# Substitutions in an antibody designed against ribonuclease P protein

The target was the ribonuclease P protein component from Heliobacteriaceae.

Target sequence: MLARHYRLRRNEDFQKVYKRGKSYGGQYVVLYRLQPRLPDIPSCRRFGFSVSSKVGKANVRNRVKRMLREICRRHGLRADDGSDIILIARSKIKGIPFRQVEQDVIKLFKRAKLGPGG

Starting antibody Fv, numbered sequentially along each chain: VH: QVQLVESGGGVVRPGRSLRLSCAASGFDSDDYEMNWVRQAPGKGLEWVAYILTLVNLKYYRDSVKGRFTISRDDSKNTLYLQMNSLRTEDTAVYYCARGQGFSFSDSDGVDGMDVWGLGTTVTVSS VL: DIVMTQSPLSLSVTPGEPASISCRSSQSLVYGNGEPLLDWYLQKPGHSPQLLIYLVSKRASGVPDRFSGSGSGTEYTLKISRVEAEDVGVYYCMQNSGYPYTFGQGTKLEIK

Folding the sequences together gives this model.
């Protein structure tokens, strides 16, 4: 699973990313990226996860969160640029296989310049 | 065709309530920032509130905070502004405006309020 | 609140001549390494506002190329290279880099 120090957890940090970050829409996932205000000191990326009640009950939402965390562990730890990143599951994610969601997120990482080769 | 249609304006006395509606068509308002912007007679534009419905995130200007509530009905693709404890300074034309949407490609995003309704008039007077 | 100050507040222009409207913010609109979120709107007489320019310099769909925007930090400018009769109305700058979103006072453009 994604290590704790890569996790965005505080509500005020989520609010800051929603308020100031740039958003990217995928088929199943929306990505917000906020770069640090003072990017003079390298720091790790932090990932937050949001799943609306429209996706399902708590067990379904927790399963989706676990899936998104694993995708970020596999593909999101390429640089210490200090970005705060939120992945938001769209209601369309319900019942979608891991690999299809993974491909959606990989495209989002590329568009948000979070991976190698931009 | 992309369209926003406001309704629910009227003449009321101070302290009363009104609910404005904004019906969206031609797009899913869940994918956009949705705004209320008002214009008092003979004055400039004033942003009132916005909702990012995907995460139920709402912001208000300070002068309406606690009195106004923005919301959205998913089944009707309709935005609402519940206005309680109305004051004479709330008198304005109220516009619904579509703001920034999610970018679905590298070059498709518009970051401004690119679709506006015609507005609905709210008059608060004794 | 970020205060947006427009200059001039009124502008009378001969058709075919250039026009320039400035907008100053009370603080920098640059947040982190992101682009400034500065828009320009036109409200023609009797109409709803319409988007002209977003992200400082990007023209909205259908906006003629005689409109251009520029600026950085706290200083922003809308230019019309050749004013036409249809350009009459009130021009507003707006920032959405910080909450609340705020508009300038407006600049009324008239034809001589």
């Amino acid at each position: 699973m994604l290590a704790r120090h890569y996790r965005l957890r505080r509500n005020e940090d989520f609010q800051k990313v929603y308020k100031r970050g740039k958003s990217y829409g995928g088929q199943y996932v929306v990505l917000y990226r906020l770069q640090p205000r003072l990017p003079d000191i390298p720091s790790c990326r932090r990932f937050g996860f949001s799943v609306s009640s429209k996706v399902g009950k708590a067990n379904v939402r927790n399963r989706v969160k676990r899936m998104l965390r694993e995708i970020c562990r596999r593909h999101g730890l390429r640089a210490d640029d200090g970005s705060d990143i939120i992945l938001i599951a769209r209601s369309k994610i319900k019942g979608i296989p891991f690999r299809q969601v993974e491909q959606d997120v990989i495209k989002l990482f590329k568009r948000a310049k979070l991976g190698p080769g931009g | 065709q992309v369209q926003l249609v406001e309704s629910g304006g009227g003449v009321v006395r101070p302290g009363r309530s009104l609910r404005l509606s904004c019906a969206a068509s031609g797009f899913d308002s869940d994918d956009y920032e949705m705004n209320w912007v008002r214009q008092a007679p003979g004055k400039g534009l004033e942003w009132v509130a916005y909702i990012l419905t995907l995460v139920n995130l709402k912001y208000y200007r300070d002068s309406v905070k606690g009195r106004f509530t923005i919301s959205r009905d998913d089944s009707k693709n309709t935005l609402y502004l519940q206005m309680n404890s109305l004051r004479t300074e709330d008198t304005a034309v109220y516009y619904c405006a579509r703001g920034q949407g999610f970018s679905f490609s590298d070059s498709d995003g518009v970051d401004g309020m690119d679709v506006w309704g015609l507005g609905t008039t709210v008059t608060v007077s004794s | 609140d970020i205060v947006m100050t427009q200059s001039p507040l009124s502008l009378s222009v001969t058709p075919g001549e250039p026009a320039s409207i400035s907008c100053r913010s009370s603080q920098s609109l640059v947040y982190g390494n992101g682009e400034p979120l500065l828009d320009w709107y036109l409200q023609k007489p009797g109409h709803s506002p319409q988007l002209l320019i977003y992200l400082v310099s990007k023209r909205a769909s259908g906006v003629p190329d005689r409109f251009s925007g520029s600026g950085s930090g706290t200083e922003y400018t809308l230019k019309i290279s050749r004013v036409e009769a249809e350009d009459v109305g009130v021009y507003y700058c707006m920032q959405n880099s910080g909450y609340p979103y705020t508009f300038g006072q407006g600049t009324k453009l008239e034809i001589k």

All structures and binding changes described here were computational predictions, not experimental observations.

## Light-chain asparagine 33 to tryptophan

Against the starting design, this substitution likely tied on predicted binding. In CDR-L1, Asn33 had only grazed target Pro39, whereas the larger tryptophan lay against target Gln35 and Pro36. Heavy-chain Phe104 also gained contact with target Arg90. The added packing brought no evident advantage, and the starting design was kept.

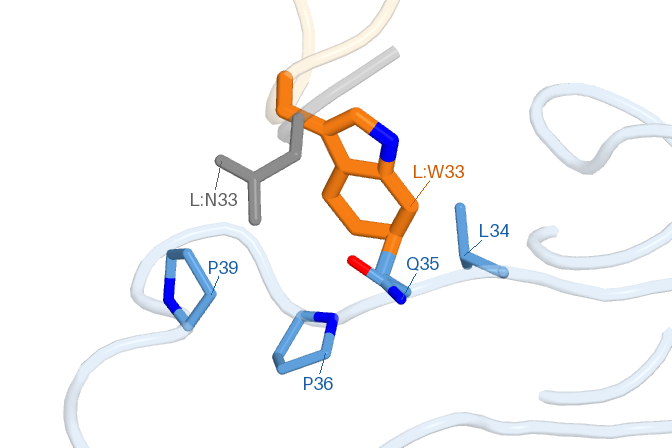
Light-chain asparagine 33 (gray) to tryptophan (orange), with target Leu34, Gln35, Pro36 and Pro39 in blue. The close-ups each come from a single predicted structure, whose polar contacts are dashed; a bond that most other predictions lack is treated as absent in the text.

## Heavy-chain leucine 52 to valine and phenylalanine 102 to tyrosine; light-chain tyrosine 99 to glutamate

These substitutions gave a worse predicted binder and were dropped. Originally, heavy-chain Phe102 in CDR-H3 rested on target Ser23, Val30 and Tyr32, with heavy-chain Leu52 just reaching the last of these. Light-chain Tyr99 lay against target Lys19. The variant could not be placed reliably on the target, so its contacts offered no explanation.

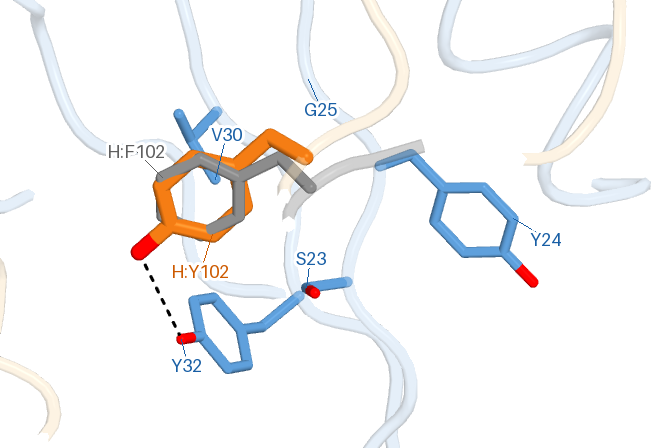
Heavy-chain phenylalanine 102 to tyrosine, with target Ser23, Val30 and Tyr32.

## Heavy-chain aspartate 31 to proline, valine 55 to leucine and aspartate 106 to tyrosine

Carrying these substitutions, the antibody was predicted to attach less firmly. Heavy-chain Asp31 and Asp106 had formed salt bridges with target Arg90 and Arg111, respectively, while Val55 in CDR-H2 touched target Tyr18 and Ile88. Removing acidic partners from a basic surface may have been costly, but the variant's binding geometry was too uncertain to tell. It was discarded.

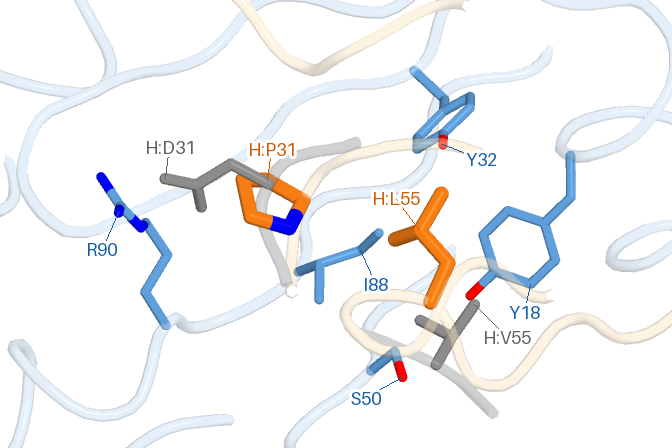
Heavy-chain valine 55 to leucine and aspartate 31 to proline, overlaid on the earlier pose, with target Tyr18, Ile88 and Arg90.

## Heavy-chain aspartate 31 to glutamate; light-chain serine 97 to glutamate and glycine 98 to tryptophan

Compared with the starting design, this variant likely lost on computed binding. Heavy-chain Asp31 had paired with target Arg90. In CDR-L3, the backbone of Ser97 had hydrogen-bonded to target Arg20, and Gly98 had no lasting contact. No dependable model of the new complex emerged, leaving the cause unresolved and the starting design in place.

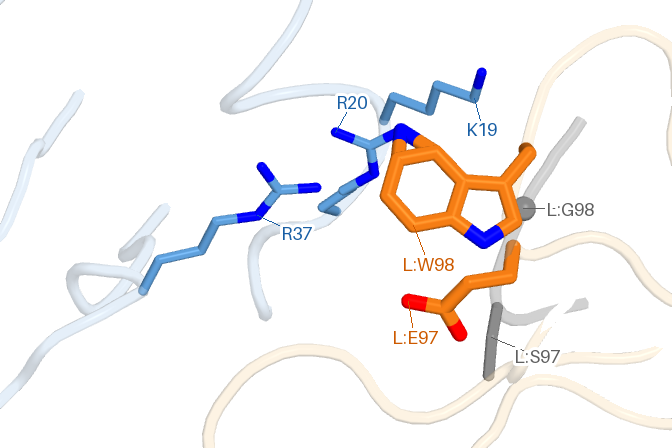
Light-chain serine 97 to glutamate and glycine 98 to tryptophan, with target Lys19, Arg20 and Arg37.

## Heavy-chain phenylalanine 102 to arginine; light-chain tyrosine 31 to aspartate and asparagine 33 to serine

The prediction for this set was a poorer binder, and it was rejected. It removed the heavy-chain ring lying on target Ser23, Val30 and Tyr32, and the light-chain ring lying on target Arg20 and Leu34. Charged groups are costly to bury where rings once sat, but without a reliable pose that explanation remained tentative.

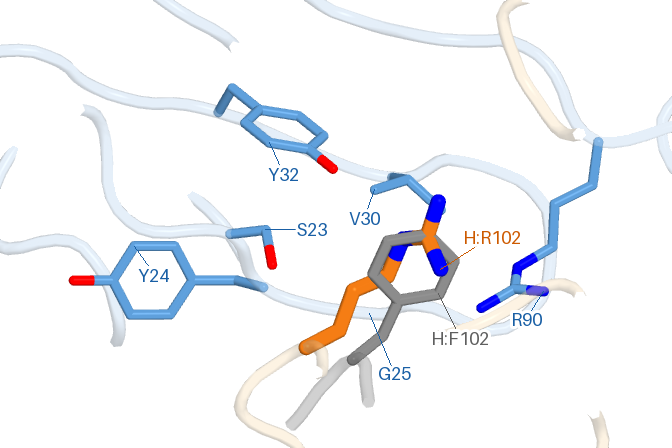
Heavy-chain phenylalanine 102 to arginine, with target Ser23, Val30, Tyr32 and Arg90.

## Heavy-chain phenylalanine 102 to asparagine; light-chain tyrosine 31 to phenylalanine and asparagine 33 to leucine

With these substitutions, the antibody was expected to hold the target less firmly. Light-chain position 31 stayed aromatic, but heavy-chain position 102, formerly against target Val30 and Tyr32, became polar. That patch may prefer a nonpolar partner, although the new contacts were uncertain and no substitution was isolated. The starting design remained the best so far.

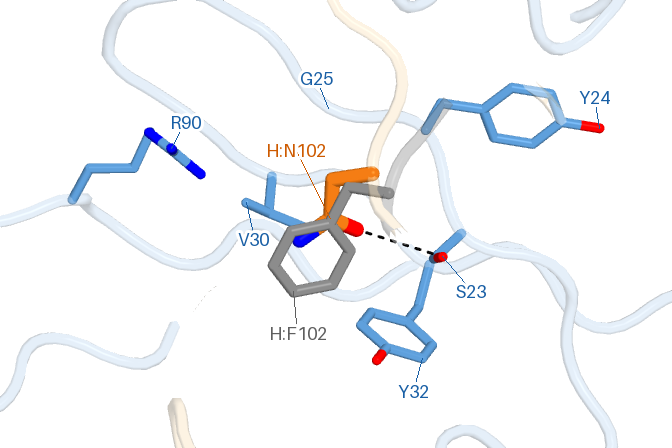
Heavy-chain phenylalanine 102 to asparagine, with target Ser23, Val30 and Tyr32.

## Heavy-chain glutamine 100 to lysine, glycine 109 to glutamine and aspartate 111 to tyrosine

Against the starting design, this combination won on predicted binding by a wide margin. None of the original CDR-H3 residues at these positions had engaged the target steadily. Now Lys100 hydrogen-bonded to the backbone of target Gly21, Gln109 bonded to both backbone and side chain of target Ser23, and Tyr111 brushed target Gly21 and Lys22.

Lysine and glutamine carry hydrogen-bond donors on long, flexible arms, which plausibly suited this target loop and its adjoining strand. The gain belonged to the group, and the variant became the best design so far.

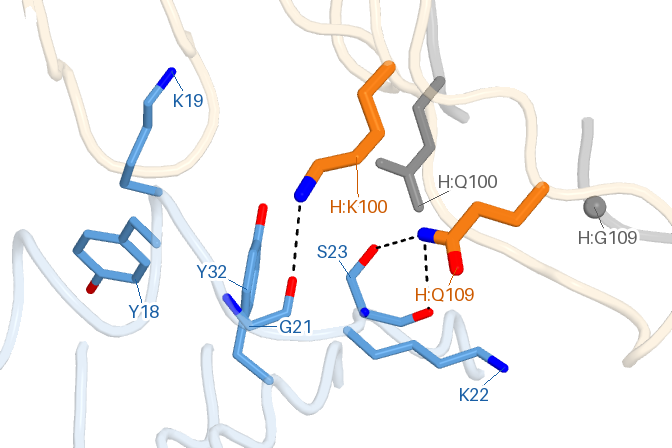
Heavy-chain glutamine 100 to lysine and glycine 109 to glutamine, with target Gly21, Lys22 and Ser23.

## Heavy-chain threonine 53 to tyrosine and aspartate 106 to glutamate; light-chain tyrosine 99 to aspartate

Together these made a weaker modelled binder, which was not kept. Heavy-chain Tyr53 leaned on target Lys54, which threonine had scarcely reached, and light-chain Asp99 added a salt bridge to its position's contact with target Lys19. However, heavy-chain position 106 lost its bridge to target Arg111, and heavy-chain Lys100 lost its bond to target Gly21. The losses may have outweighed the gains.

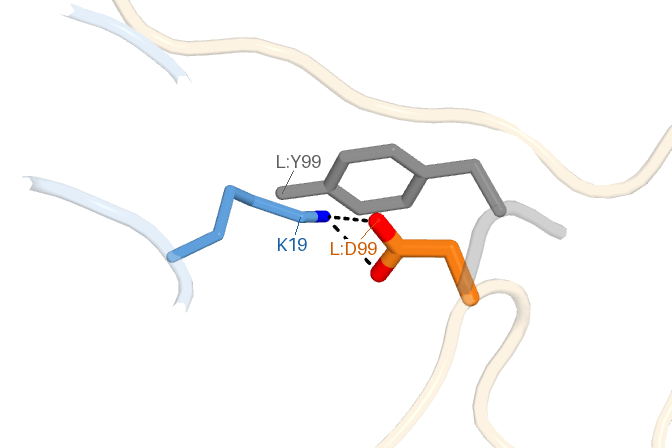
Light-chain tyrosine 99 to aspartate, with target Lys19.

## Light-chain glutamate 35 to proline

Carrying this substitution, the antibody was predicted to attach about as firmly as before. Neither residue at this CDR-L1 position made persistent contact with the target, which probably explained why removing a charge and restricting the backbone mattered little. Glutamate was retained.

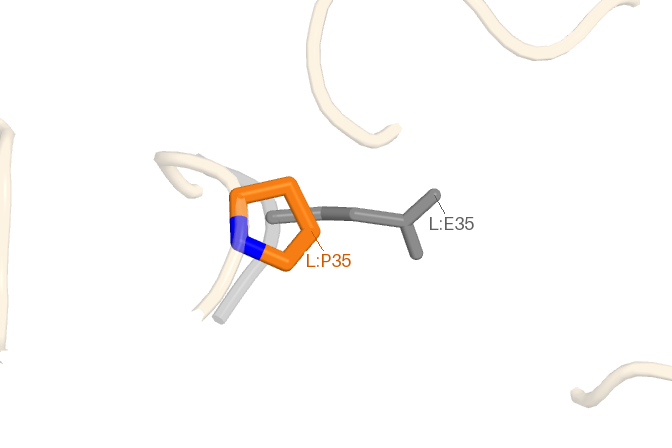
Light-chain glutamate 35 to proline, with no target residue near enough to draw.

## Heavy-chain phenylalanine 102 to tryptophan

Against the best design so far, tryptophan likely tied on computed binding. The larger ring kept contact with target Val30, left Tyr32 and reached Ser23 and Gly25. Meanwhile, heavy-chain Lys100 lost its bond to target Gly21. Extra bulk seemed to rearrange the contacts without improving them, and it was not adopted.

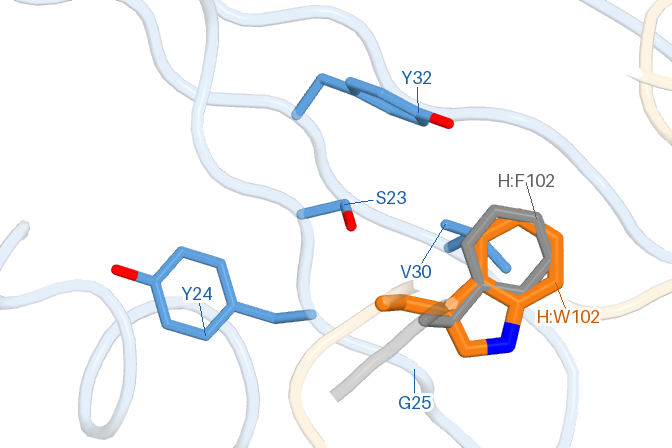
Heavy-chain phenylalanine 102 to tryptophan, with target Ser23, Gly25, Val30 and Tyr32.

## Light-chain tyrosine 99 to phenylalanine

This substitution brought essentially no change in predicted binding. Either ring in CDR-L3 lay against target Lys19, and light-chain Asn33 additionally settled onto target Pro39. The tyrosine hydroxyl therefore appeared dispensable in this setting. The best design so far was unchanged.

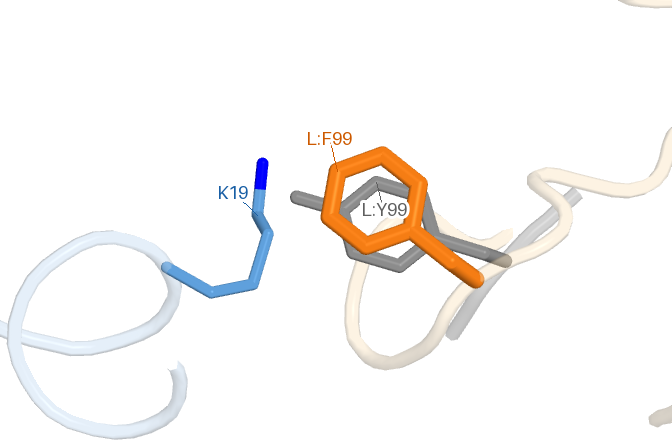
Light-chain tyrosine 99 to phenylalanine, with target Lys19.

## Heavy-chain aspartate 30 to glutamate and serine 105 to glycine; light-chain tyrosine 101 to leucine

With these substitutions, the antibody was predicted to attach more firmly, and all three were carried forward. Their own contacts did not explain the gain. Heavy-chain position 30 lost its salt bridge to target Lys54, light-chain position 101 lost its hydrogen bond to target Lys19, and heavy-chain position 105 still only skimmed target Arg111. Heavy-chain Asp106 also lost its bridge to that arginine.

Elsewhere, heavy-chain Tyr59 gained packing against target Gln15, as did light-chain Asn33 and Leu37 against target Pro39 and Lys19, respectively. The loops may have settled into a better overall fit.

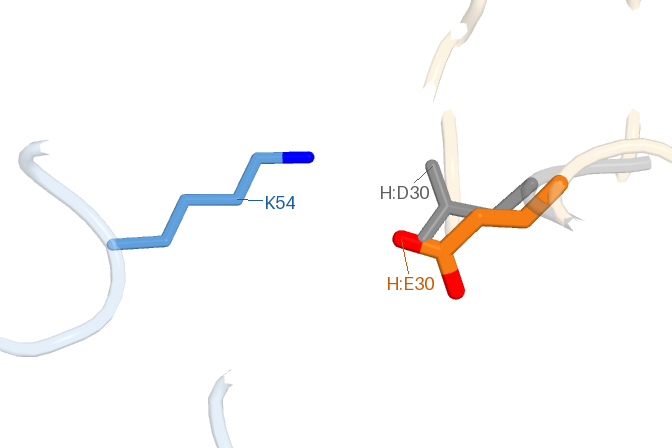
Heavy-chain aspartate 30 to glutamate, with target Lys54.

## Heavy-chain serine 103 to arginine

Against the best design so far, arginine likely drew level on modelled binding and was not kept. The backbone at this CDR-H3 position held its hydrogen bonds to target Ser23, Gly25 and Arg111, suggesting that the side chain was secondary. Arginine gained packing against target Tyr24 but approached the like charge of target Lys22, while heavy-chain Tyr59 lost its packing against target Gln15.

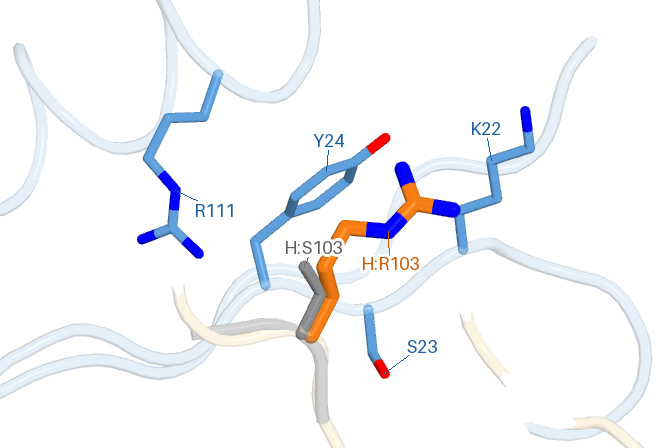
Heavy-chain serine 103 to arginine, with target Lys22, Ser23, Tyr24 and Arg111.

## Heavy-chain lysine 100 to glutamine, glutamine 109 to glycine and tyrosine 111 to aspartate

Restoring these starting residues gave a far worse predicted binder. The hydrogen bonds from positions 100 and 109 to target Gly21 and Ser23 vanished, as did the recently gained packing against target Gln15, Pro39 and Lys19. New packing between heavy-chain Asp74 and target Lys54 evidently did not compensate. The reversal supported the importance of the CDR-H3 trio, which stayed in the design.

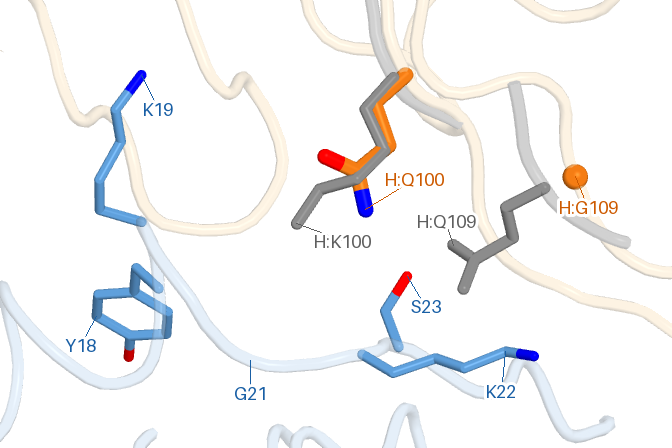
Heavy-chain lysine 100 to glutamine and glutamine 109 to glycine, with target Gly21, Lys22 and Ser23.

## Heavy-chain phenylalanine 102 to valine

Carrying valine, the antibody was expected to bind more firmly, and this became the best design so far. Valine preserved contact with target Ser23 and Val30 and exchanged Tyr32 for Tyr24. Heavy-chain Gln109 also came to rest against target Lys22. Since tryptophan had only tied in an earlier design, a compact nonpolar side chain may have let the loop fit the target strand better than a ring did.

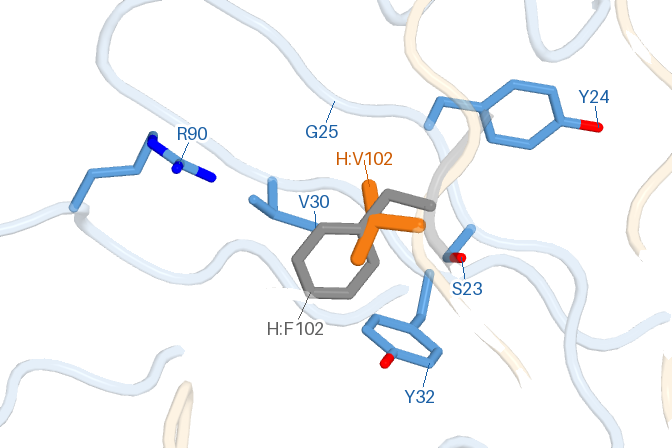
Heavy-chain phenylalanine 102 to valine, with target Ser23, Tyr24, Val30 and Tyr32.

## Heavy-chain leucine 54 to aspartate

Against the best design so far, aspartate lost heavily on predicted binding. In CDR-H2, Leu54 had nestled against target Val30 and Ile88, whereas aspartate made only glancing contact with them and with target Ser52. A short, charged side chain probably suited this hydrophobic patch poorly, even though heavy-chain Leu52 gained contact with target Tyr18. Leu54 was retained.

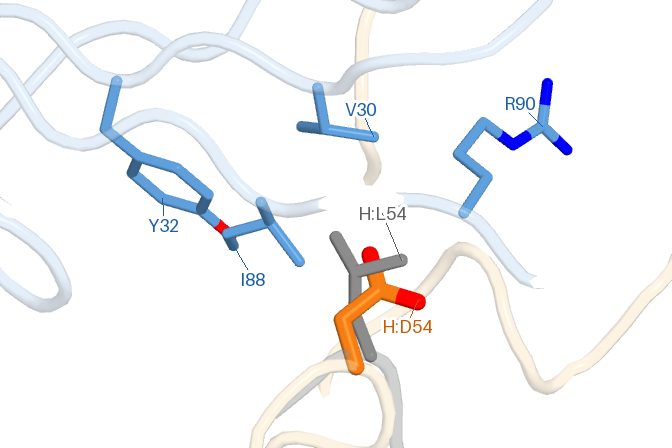
Heavy-chain leucine 54 to aspartate, with target Val30 and Ile88.

## Heavy-chain leucine 54 to valine; light-chain tyrosine 31 to glutamate and glycine 32 to tyrosine

The computed result was a worse binder, and the variant was set aside. Heavy-chain Val54 still covered target Val30 and Ile88 and added target Tyr32. Light-chain Glu31 formed a salt bridge with target Arg20 but gave up tyrosine's packing against target Arg37. Light-chain Tyr32 met target Pro36, whereas glycine had grazed target Arg37. These mostly reasonable contacts did not clearly explain the decline.

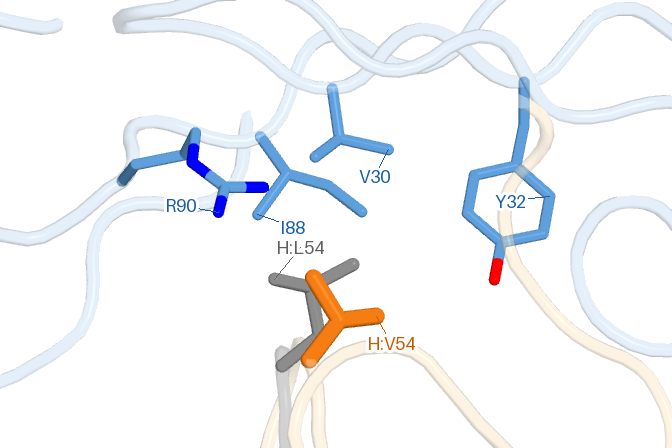
Heavy-chain leucine 54 to valine, with target Val30, Tyr32 and Ile88.

## The final design and the target's preferences

The best design overall was predicted to bind far better than the start, with a confidently modelled interface. It carried heavy-chain Glu30, Lys100, Val102, Gly105, Gln109 and Tyr111, plus light-chain Leu101.

Final sequence: VH: QVQLVESGGGVVRPGRSLRLSCAASGFDSEDYEMNWVRQAPGKGLEWVAYILTLVNLKYYRDSVKGRFTISRDDSKNTLYLQMNSLRTEDTAVYYCARGKGVSFGDSDQVYGMDVWGLGTTVTVSS VL: DIVMTQSPLSLSVTPGEPASISCRSSQSLVYGNGEPLLDWYLQKPGHSPQLLIYLVSKRASGVPDRFSGSGSGTEYTLKISRVEAEDVGVYYCMQNSGYPLTFGQGTKLEIK

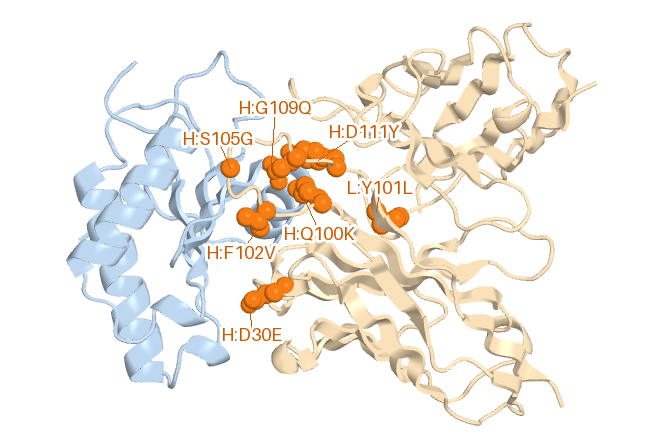
The final complex, with the target pale blue, the antibody pale orange and substituted side chains as orange spheres.

The predictions most strongly favored a CDR-H3 that hydrogen-bonded along the target backbone. In the final model, heavy-chain Lys100, Gln109 and Tyr111 did so through long side chains with polar ends, while Ser103 paired backbone to backbone with target Ser23 and Gly25. Nonpolar residues were favored around target Val30 and Ile88, with compact valine at heavy-chain position 102 and leucine at 54.

Around this center, acidic heavy-chain Glu30 and Asp74 paired with target Lys54 in the final model, and Asp31 with target Arg90. Light-chain rings at positions 31 and 99 lay against target Arg20 and Lys19, respectively.

The predictions argued most clearly against aspartate at heavy-chain position 54 and against undoing the CDR-H3 trio. Variants that traded interface rings for charged residues also fared worse, although always alongside other substitutions, and neither extra bulk nor a new salt bridge guaranteed better predicted binding.